Fitting a helical minibinder to a dehydrogenase surface

How does a protein grip a surface that is partly oily and partly polar? This site, on a D-isomer specific 2-hydroxyacid dehydrogenase catalytic domain-containing protein from Oceanospirillaceae, sets a helix bearing proline, alanine, glycine and methionine beside a strand and some loops. A binder has to cover nonpolar atoms while compensating any polar groups it cuts off from water.

The target sequence: MHQQTHIALSPTLPPEFAGPLAMLGHLTVACREVTNGTRVYACTAEDLVDENLISRLPSSLELIAIAGSETAHVDLEAARARGIKVSNIPLAARDTALSLKANIAAFIDRGFPLNGVRAPEQDNL

The starting design, a 79-residue minibinder that meets the target with two helices: HMSTGELEALERRLERRLAELVRAYEKLWNKYKKLARSGLSEGEKMPTFERLKRQMQAVLNDMSEVVGRLFETQRRLAQ

A model of the two together, with the target as the first chain:
Amino acid sequence: MHQQTHIALSPTLPPEFAGPLAMLGHLTVACREVTNGTRVYACTAEDLVDENLISRLPSSLELIAIAGSETAHVDLEAARARGIKVSNIPLAARDTALSLKANIAAFIDRGFPLNGVRAPEQDNL
Amino acid sequence: HMSTGELEALERRLERRLAELVRAYEKLWNKYKKLARSGLSEGEKMPTFERLKRQMQAVLNDMSEVVGRLFETQRRLAQ
Repeated sequence: MHQQTHIALSPTLPPEFAGPLAMLGHLTVACREVTNGTRVYACTAEDLVDENLISRLPSSLELIAIAGSETAHVDLEAARARGIKVSNIPLAARDTALSLKANIAAFIDRGFPLNGVRAPEQDNL
Repeated sequence: HMSTGELEALERRLERRLAELVRAYEKLWNKYKKLARSGLSEGEKMPTFERLKRQMQAVLNDMSEVVGRLFETQRRLAQ
């Protein structure tokens, strides 16, 4: 618990996620913008995380954590171009709030999440 | 210096407080979703959206404080 991690929650994120994520750091509600210094953005398939949104994320943003299995709403190439990692939750997960917490905790502890989602291979730089 | 019994009582109180804050957040979240689905215009919704966002943020800030106190209490109990 040396530094407090700042985690932005999409307002689409169901309320049962708030308690578990509060255990990991400081939570904010991200309606139109993610505040500077935020490292993690937690979202759902209801959010459109396109190139435009990704371009406006603060330079501190390192992880987009999806609260579900679907990834089509996230522009994975744009995220990769900015060095932003992406995680999802396996379809078979028994408790999605605990799975999201585990993904983010792993990122905090070691620098990359559980259940990482990567951009298509055409991104060879 | 708190006794083990006093620390356990504090832990239970903090856990109940956290549960209350989660319920408060859920009530605000439900109001936010109901407003989002209403037939009101965007201009009519905007002031209430801003108020709800501030209230949700205040609850999240309170959760952060309670969690910090809970971790310290649990650390002392583990010694």

Every structure here is modelled, and every outcome is a computed judgement of the interface rather than a measurement. Each round applies changes chosen by a script to the best design so far.

Round 1: what does F49L do, given that Phe49, on the binder's second helix, has no steady contact with the target?

Prediction: a gain, and the change is kept. Leu49 makes no steady contact either, but binder Tyr32 now rests against target Cys31, and binder Arg37 forms a salt bridge with target Glu46. The smaller side chain may help indirectly, by letting the first helix settle differently.

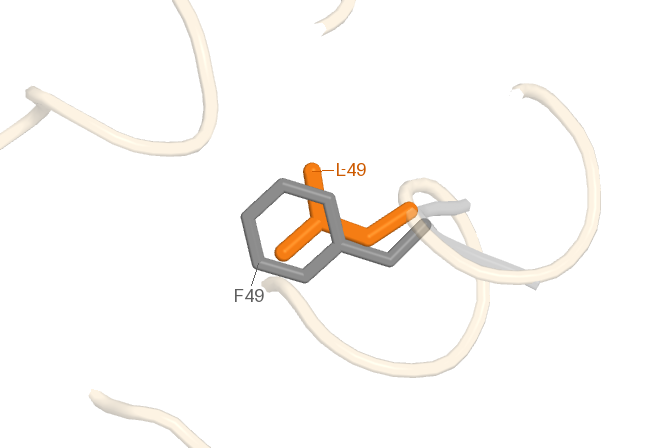
F49L, with the old side chain gray and the new one orange; target residues, blue in these close-ups, are too distant to appear here. Dashes in these pictures mark polar contacts in a single prediction; the text follows the consensus of the predictions, so the two can differ.

Round 2: how do E26L and L60F fare together? Binder Glu26 lies against target Pro15, and binder Leu60 against Leu27 and Thr28 of the target strand.

Prediction: a large loss. The binder can no longer be placed on the target with confidence. Phenylalanine may be too bulky for the space beside the strand, although the effects of the two changes cannot be separated.

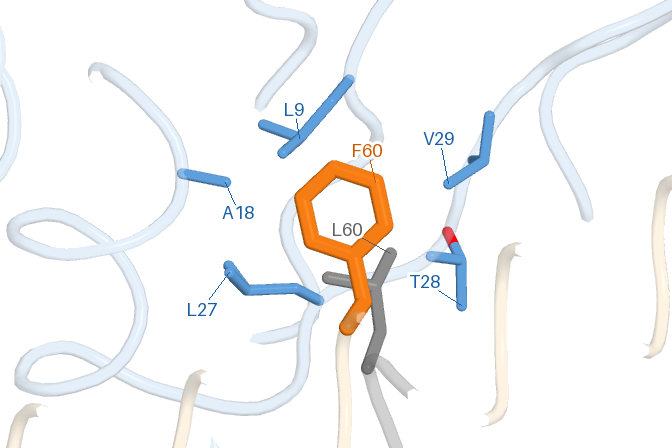
L60F among target Leu9, Ala18, Leu27, Thr28 and Val29.

Round 3: what follows from F71A, which removes a second-helix ring that leans on target Met23?

Prediction: the design takes a loss. Ala71 has no lasting contact with the target. Aromatic rings pack well against methionine's sulfur-containing side chain, and a lone methyl group probably cannot span the distance.

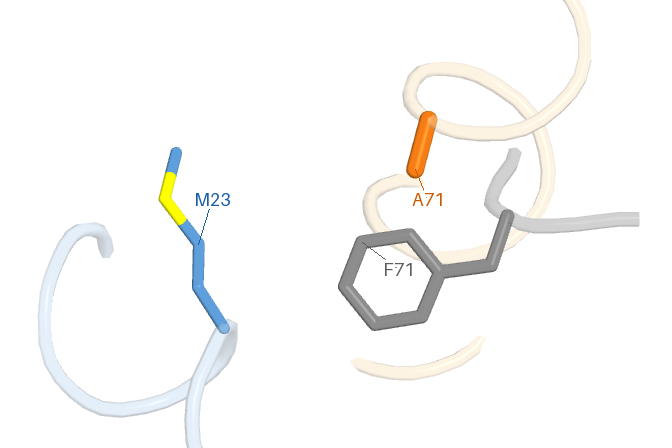
F71A beside target Met23.

Round 4: what about M63V with S64T? Binder Met63 covers Ala18 and Ala22 on the target helix, while its neighbour Ser64 only grazes target Gln4 and His26.

Prediction: the loss is large, and no reliable bound arrangement emerges. Both new residues branch at the beta carbon, close to the backbone, which helices tend to dislike. Valine also lacks methionine's reach. Either change could be responsible.

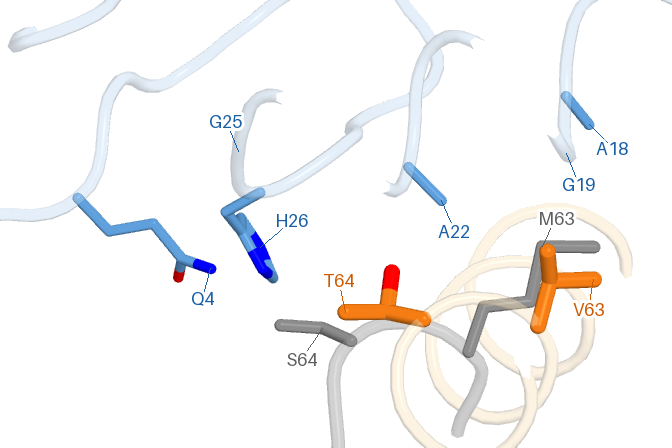
M63V and S64T near target Gln4, Ala18, Ala22 and His26.

Round 5: what happens with two new aromatic rings, K33Y and M63F? Binder Lys33 makes a salt bridge with target Glu46, and binder Met63 sits over target Ala18 and Ala22.

Prediction: this pair brings a large loss, leaving the binder's placement uncertain. Tyrosine cannot supply lysine's positive charge, and a rigid ring may not fit where flexible methionine does. Both replacements of Met63 come with a second change, so the case for methionine is only suggestive.

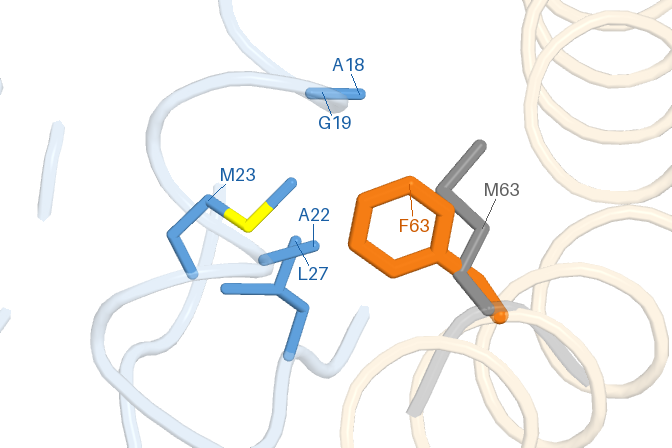
M63F laid onto the earlier design's pose, with target Ala18, Gly19, Ala22, Met23 and Leu27.

Round 6: where do Q57M and V67F lead? Binder Gln57 hydrogen bonds to the backbone of target Leu27 and Val29 and touches Thr28 between them. Binder Val67 meets target Ala22 and Met23.

Prediction: to a large loss, with no dependable model of the complex. Methionine cannot reproduce glutamine's hydrogen bonds, and phenylalanine might crowd the target helix, but this round alone cannot divide the blame.

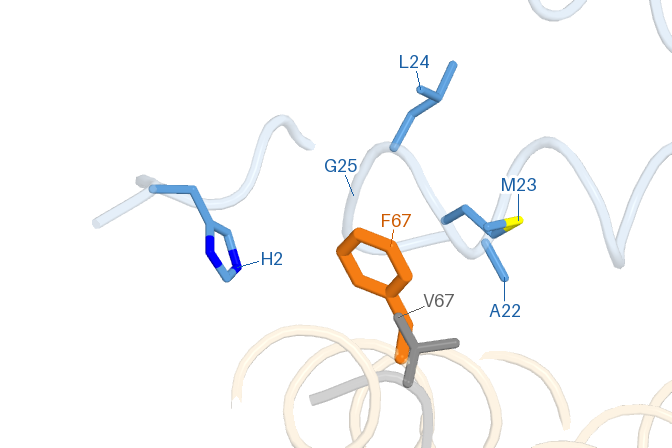
V67F with target His2, Ala22, Met23, Leu24 and Gly25.

Round 7: how does Q57W alone compare, putting tryptophan where the binder's glutamine bonds to the target strand?

Prediction: it gives a large loss. The binder finds no convincing position. Glutamine's amide can both donate and accept a hydrogen bond, a natural match for exposed backbone NH and carbonyl groups. Tryptophan's ring NH only donates, and the side chain is far bigger, so chemistry and size may both count against it.

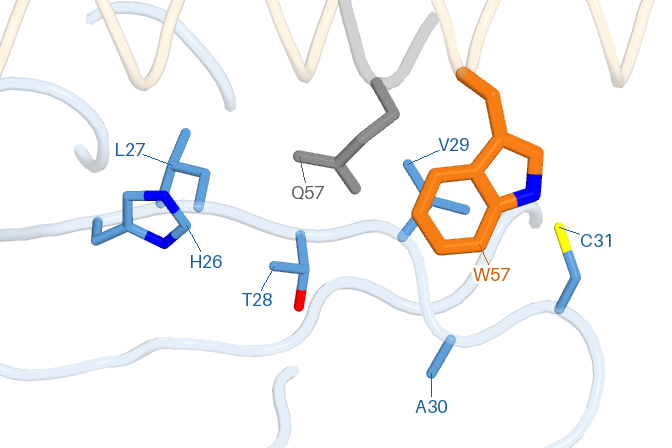
Q57W along target residues His26 to Cys31.

Round 8: what does Q57M do by itself, swapping that same strand-bonding amide for a nonpolar side chain of similar size?

Prediction: a large loss again, with the binding mode unresolved. Bulk is an unlikely cause here, which points to the missing hydrogen bonds. This change is also enough to account for round 6, so the effect of V67F remains unknown.

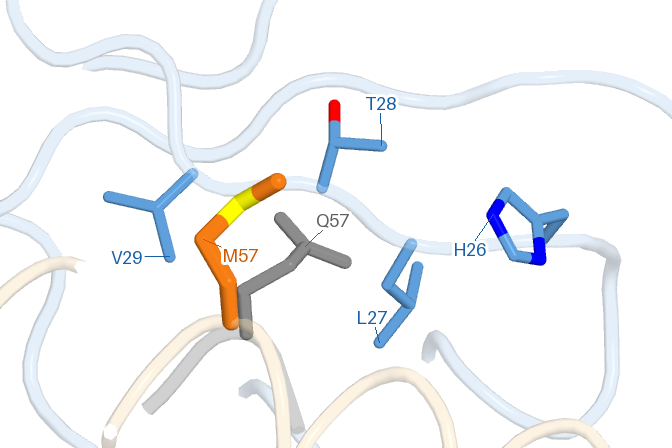
Q57M next to target His26, Leu27, Thr28 and Val29.

Round 9: what comes of V67M, which lengthens the binder side chain touching target Ala22 and Met23?

Prediction: essentially no change, so Val67 stays. The binder shifts, and Met67 lies against target Glu16 and Gly19 instead. New contacts include binder Val22 with target Pro15 and binder Met56 with target Val29, while binder Trp29 loses its hydrogen bond to the backbone of target Leu13. The trades appear to cancel.

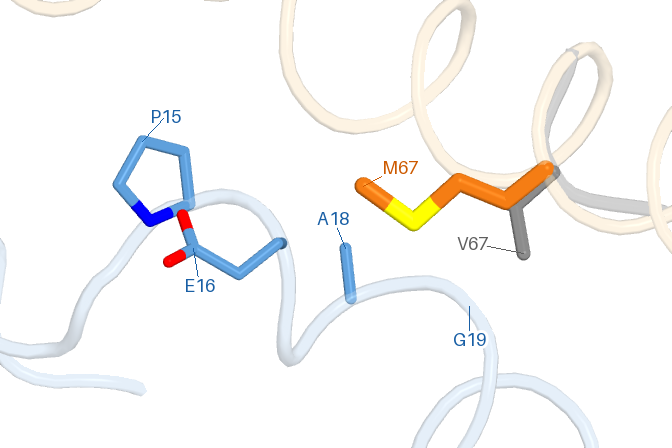
V67M, with the old binder laid onto the new pose, near target Pro15, Glu16, Ala18 and Gly19.

Round 10: how does the design respond to L60A, shortening the binder leucine that sits against target Leu27 and Thr28?

Prediction: with a large loss and no trustworthy placement. Alanine suits a helix well, so the likelier problem is a gap in the nonpolar packing at the middle of the interface, one turn from binder Gln57.

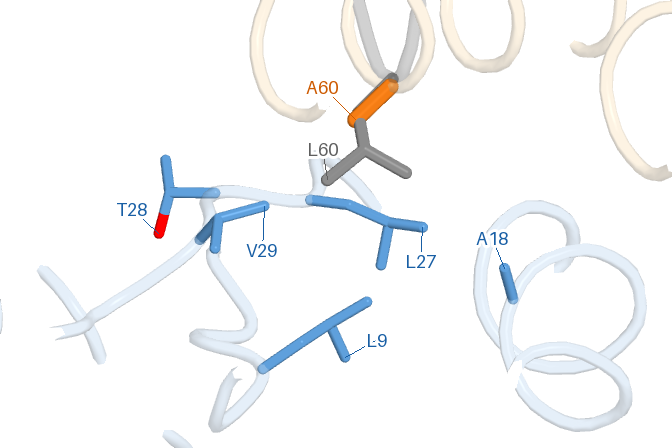
L60A facing target Leu9, Ala18, Leu27, Thr28 and Val29.

Round 11: what is the effect of Y25M on the binder's first helix, where Tyr25 spans target Pro15 and Ala18?

Prediction: a loss. Met25 keeps only the Pro15 contact. Among other rearrangements, binder Trp29 gives up its hydrogen bond to target Leu13, and binder Glu26 comes close to the like-charged target Glu16. The flat ring may hold this helix in position better than a flexible chain can.

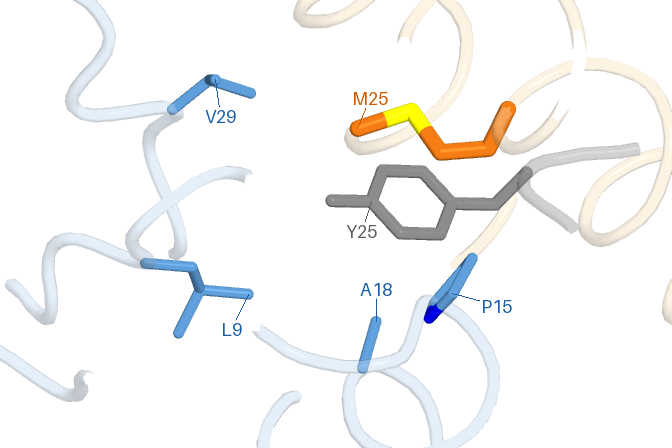
Y25M with target Leu9, Pro15, Ala18 and Val29.

Round 12: what do A36Y and K53A do as a pair? Binder Ala36 has no steady target contact, and binder Lys53 lies along target Val29 and Cys31.

Prediction: they yield a gain, and both are carried forward. Tyr36 reaches target Thr12 and hydrogen bonds to the backbone of Glu46, while Ala53 still touches target Cys31. Binder Trp29 and Lys33 also engage Thr12, though some packing on the target's helix and strand drops away. Better coverage of the loops may explain the result, but neither change is tested alone.

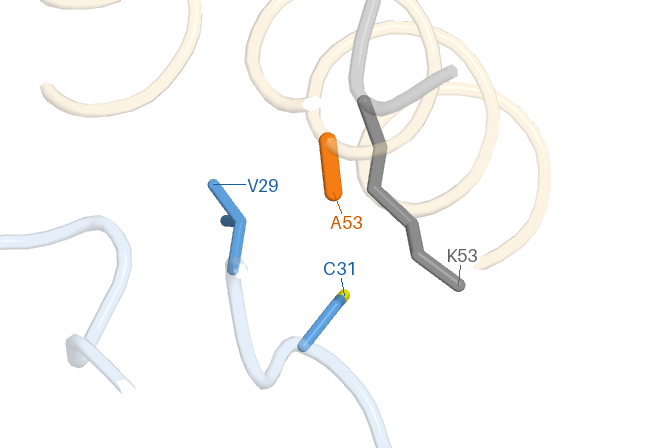
K53A beside target Val29 and Cys31.

Round 13: what happens when V67G removes the binder side chain facing target Ala22 and Met23?

Prediction: a large gain, making this the best design so far. Gly67 only brushes those residues, but binder Leu18 now meets target Gly19, binder Met56 meets target Val29, and binder Leu60 regains target Thr28. Trp29 and Lys33 of the binder let go of Thr12. Glycine usually destabilizes a helix, yet here it may make room for the surrounding surfaces to seat more closely. The longer methionine of round 9 is tolerated, but with a shifted binder and no benefit.

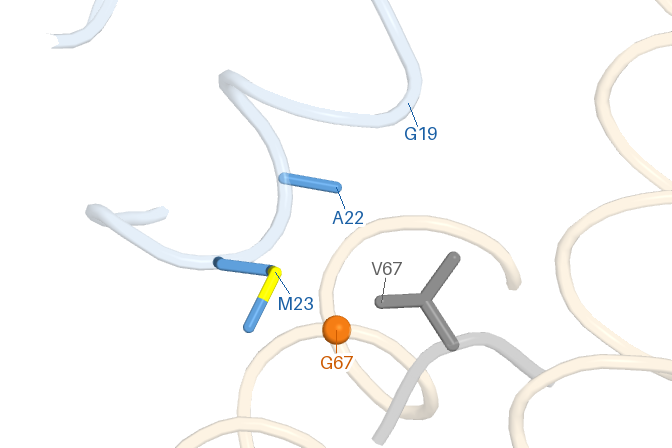
V67G opposite target Gly19, Ala22 and Met23.

Round 14: how do two valines, Q57V and L60V, perform? Binder Gln57 bonds to the strand backbone, and binder Leu60 now contacts target Leu9, Leu27, Thr28 and Val29.

Prediction: the result is a loss. Val57 touches Val29 without the hydrogen bonds, and Val60 keeps to the strand but misses Leu9. Either shortfall could matter. The binder still has a defined position, unlike with earlier replacements of Gln57, perhaps helped by the changes kept since then or by a new hydrogen bond from binder Asn61 to target His26.

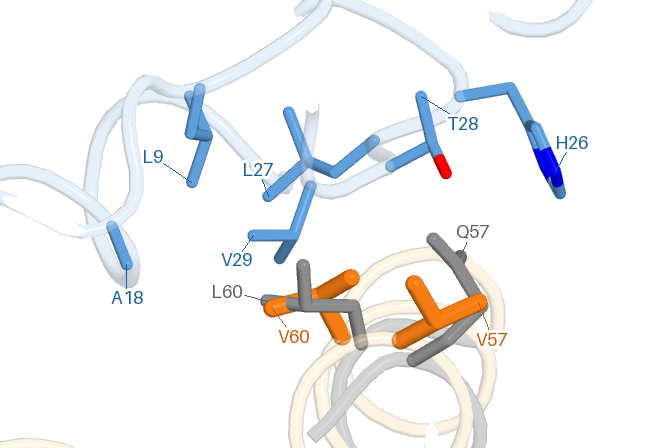
Q57V and L60V with target Leu9, Ala18 and His26 to Val29.

Round 15: what does L18T do, placing a smaller, polar residue where binder Leu18 covers target Gly19?

Prediction: little difference either way, and Leu18 is retained. Thr18 hardly reaches Gly19, which suggests that this contact contributes little and is not the main source of the gain in round 13.

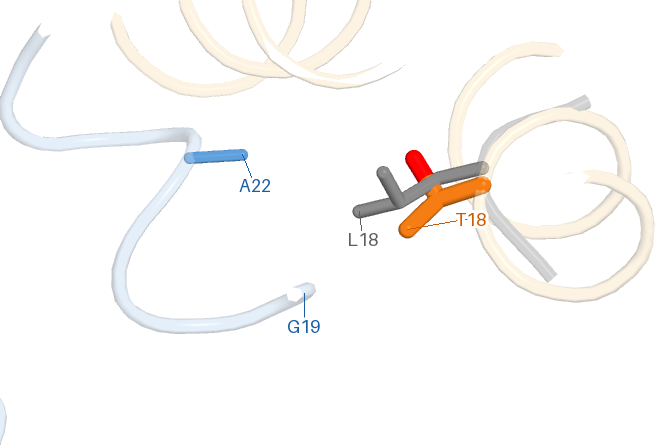
L18T near target Gly19 and Ala22.

Round 16: what about L60V with L70F? Binder Leu60 bridges target Leu9 and the stretch from Leu27 to Val29, and binder Leu70 rests on target Met23.

Prediction: the combination is a loss. Phe70 keeps the Met23 contact, but Val60 again falls short of Leu9, and binder Gln57 loses its hydrogen bond to target Leu27. A need for leucine's length would fit both valine variants and the alanine one, though L70F may contribute here.

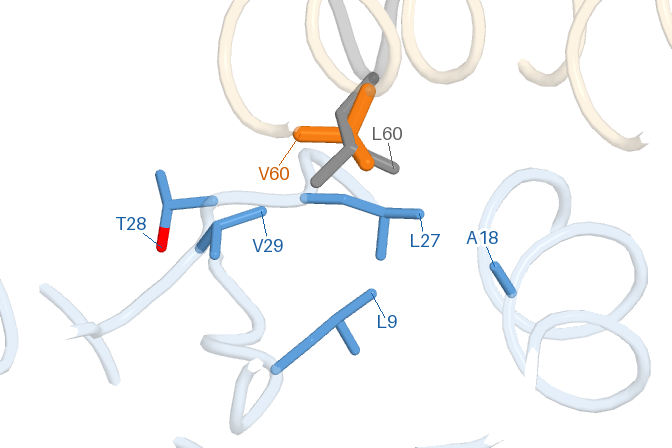
L60V amid target Leu9, Ala18, Leu27, Thr28 and Val29.

The best design overall is the one from round 13. It carries A36Y, F49L, K53A and V67G, and shows a large predicted gain over the start, with a confidently modelled interface.

Its sequence: HMSTGELEALERRLERRLAELVRAYEKLWNKYKKLYRSGLSEGEKMPTLERLARQMQAVLNDMSEVGGRLFETQRRLAQ

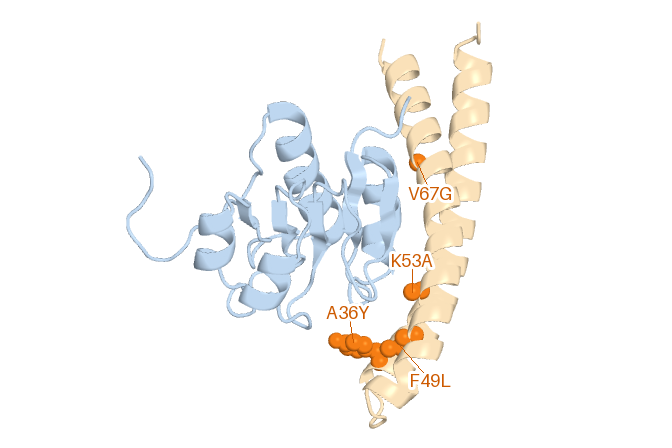
The final complex, with the target pale blue, the binder pale orange, and the side chains that differ from the start as orange spheres.

What does this target want from a binder? At the target strand, the predictions favor glutamine at binder position 57, whose amide pairs with the backbone of Leu27 and Val29, and leucine at position 60, long enough to reach target Leu9. Along the target helix they favor aromatic rings, with binder Tyr25 on Pro15 and binder Phe71 on Met23, and glycine over valine or methionine at position 67. Binder Met63, lying over the two alanines, is supported less directly.

Around that core, binder Trp29 hydrogen bonds to the backbone of target Pro11 and Leu13, and binder Arg37 and Glu50 form salt bridges with target Glu46 and Arg32, though no round tests these residues. The predictions also favor binder Leu49 and the pair Tyr36 and Ala53, even though only Ala53 keeps a steady target contact in the final model. Position 18 accepts either leucine or threonine. The changes they weigh against are removing the amide at 57, shortening the leucine at 60, and giving up the rings at 25 and 71.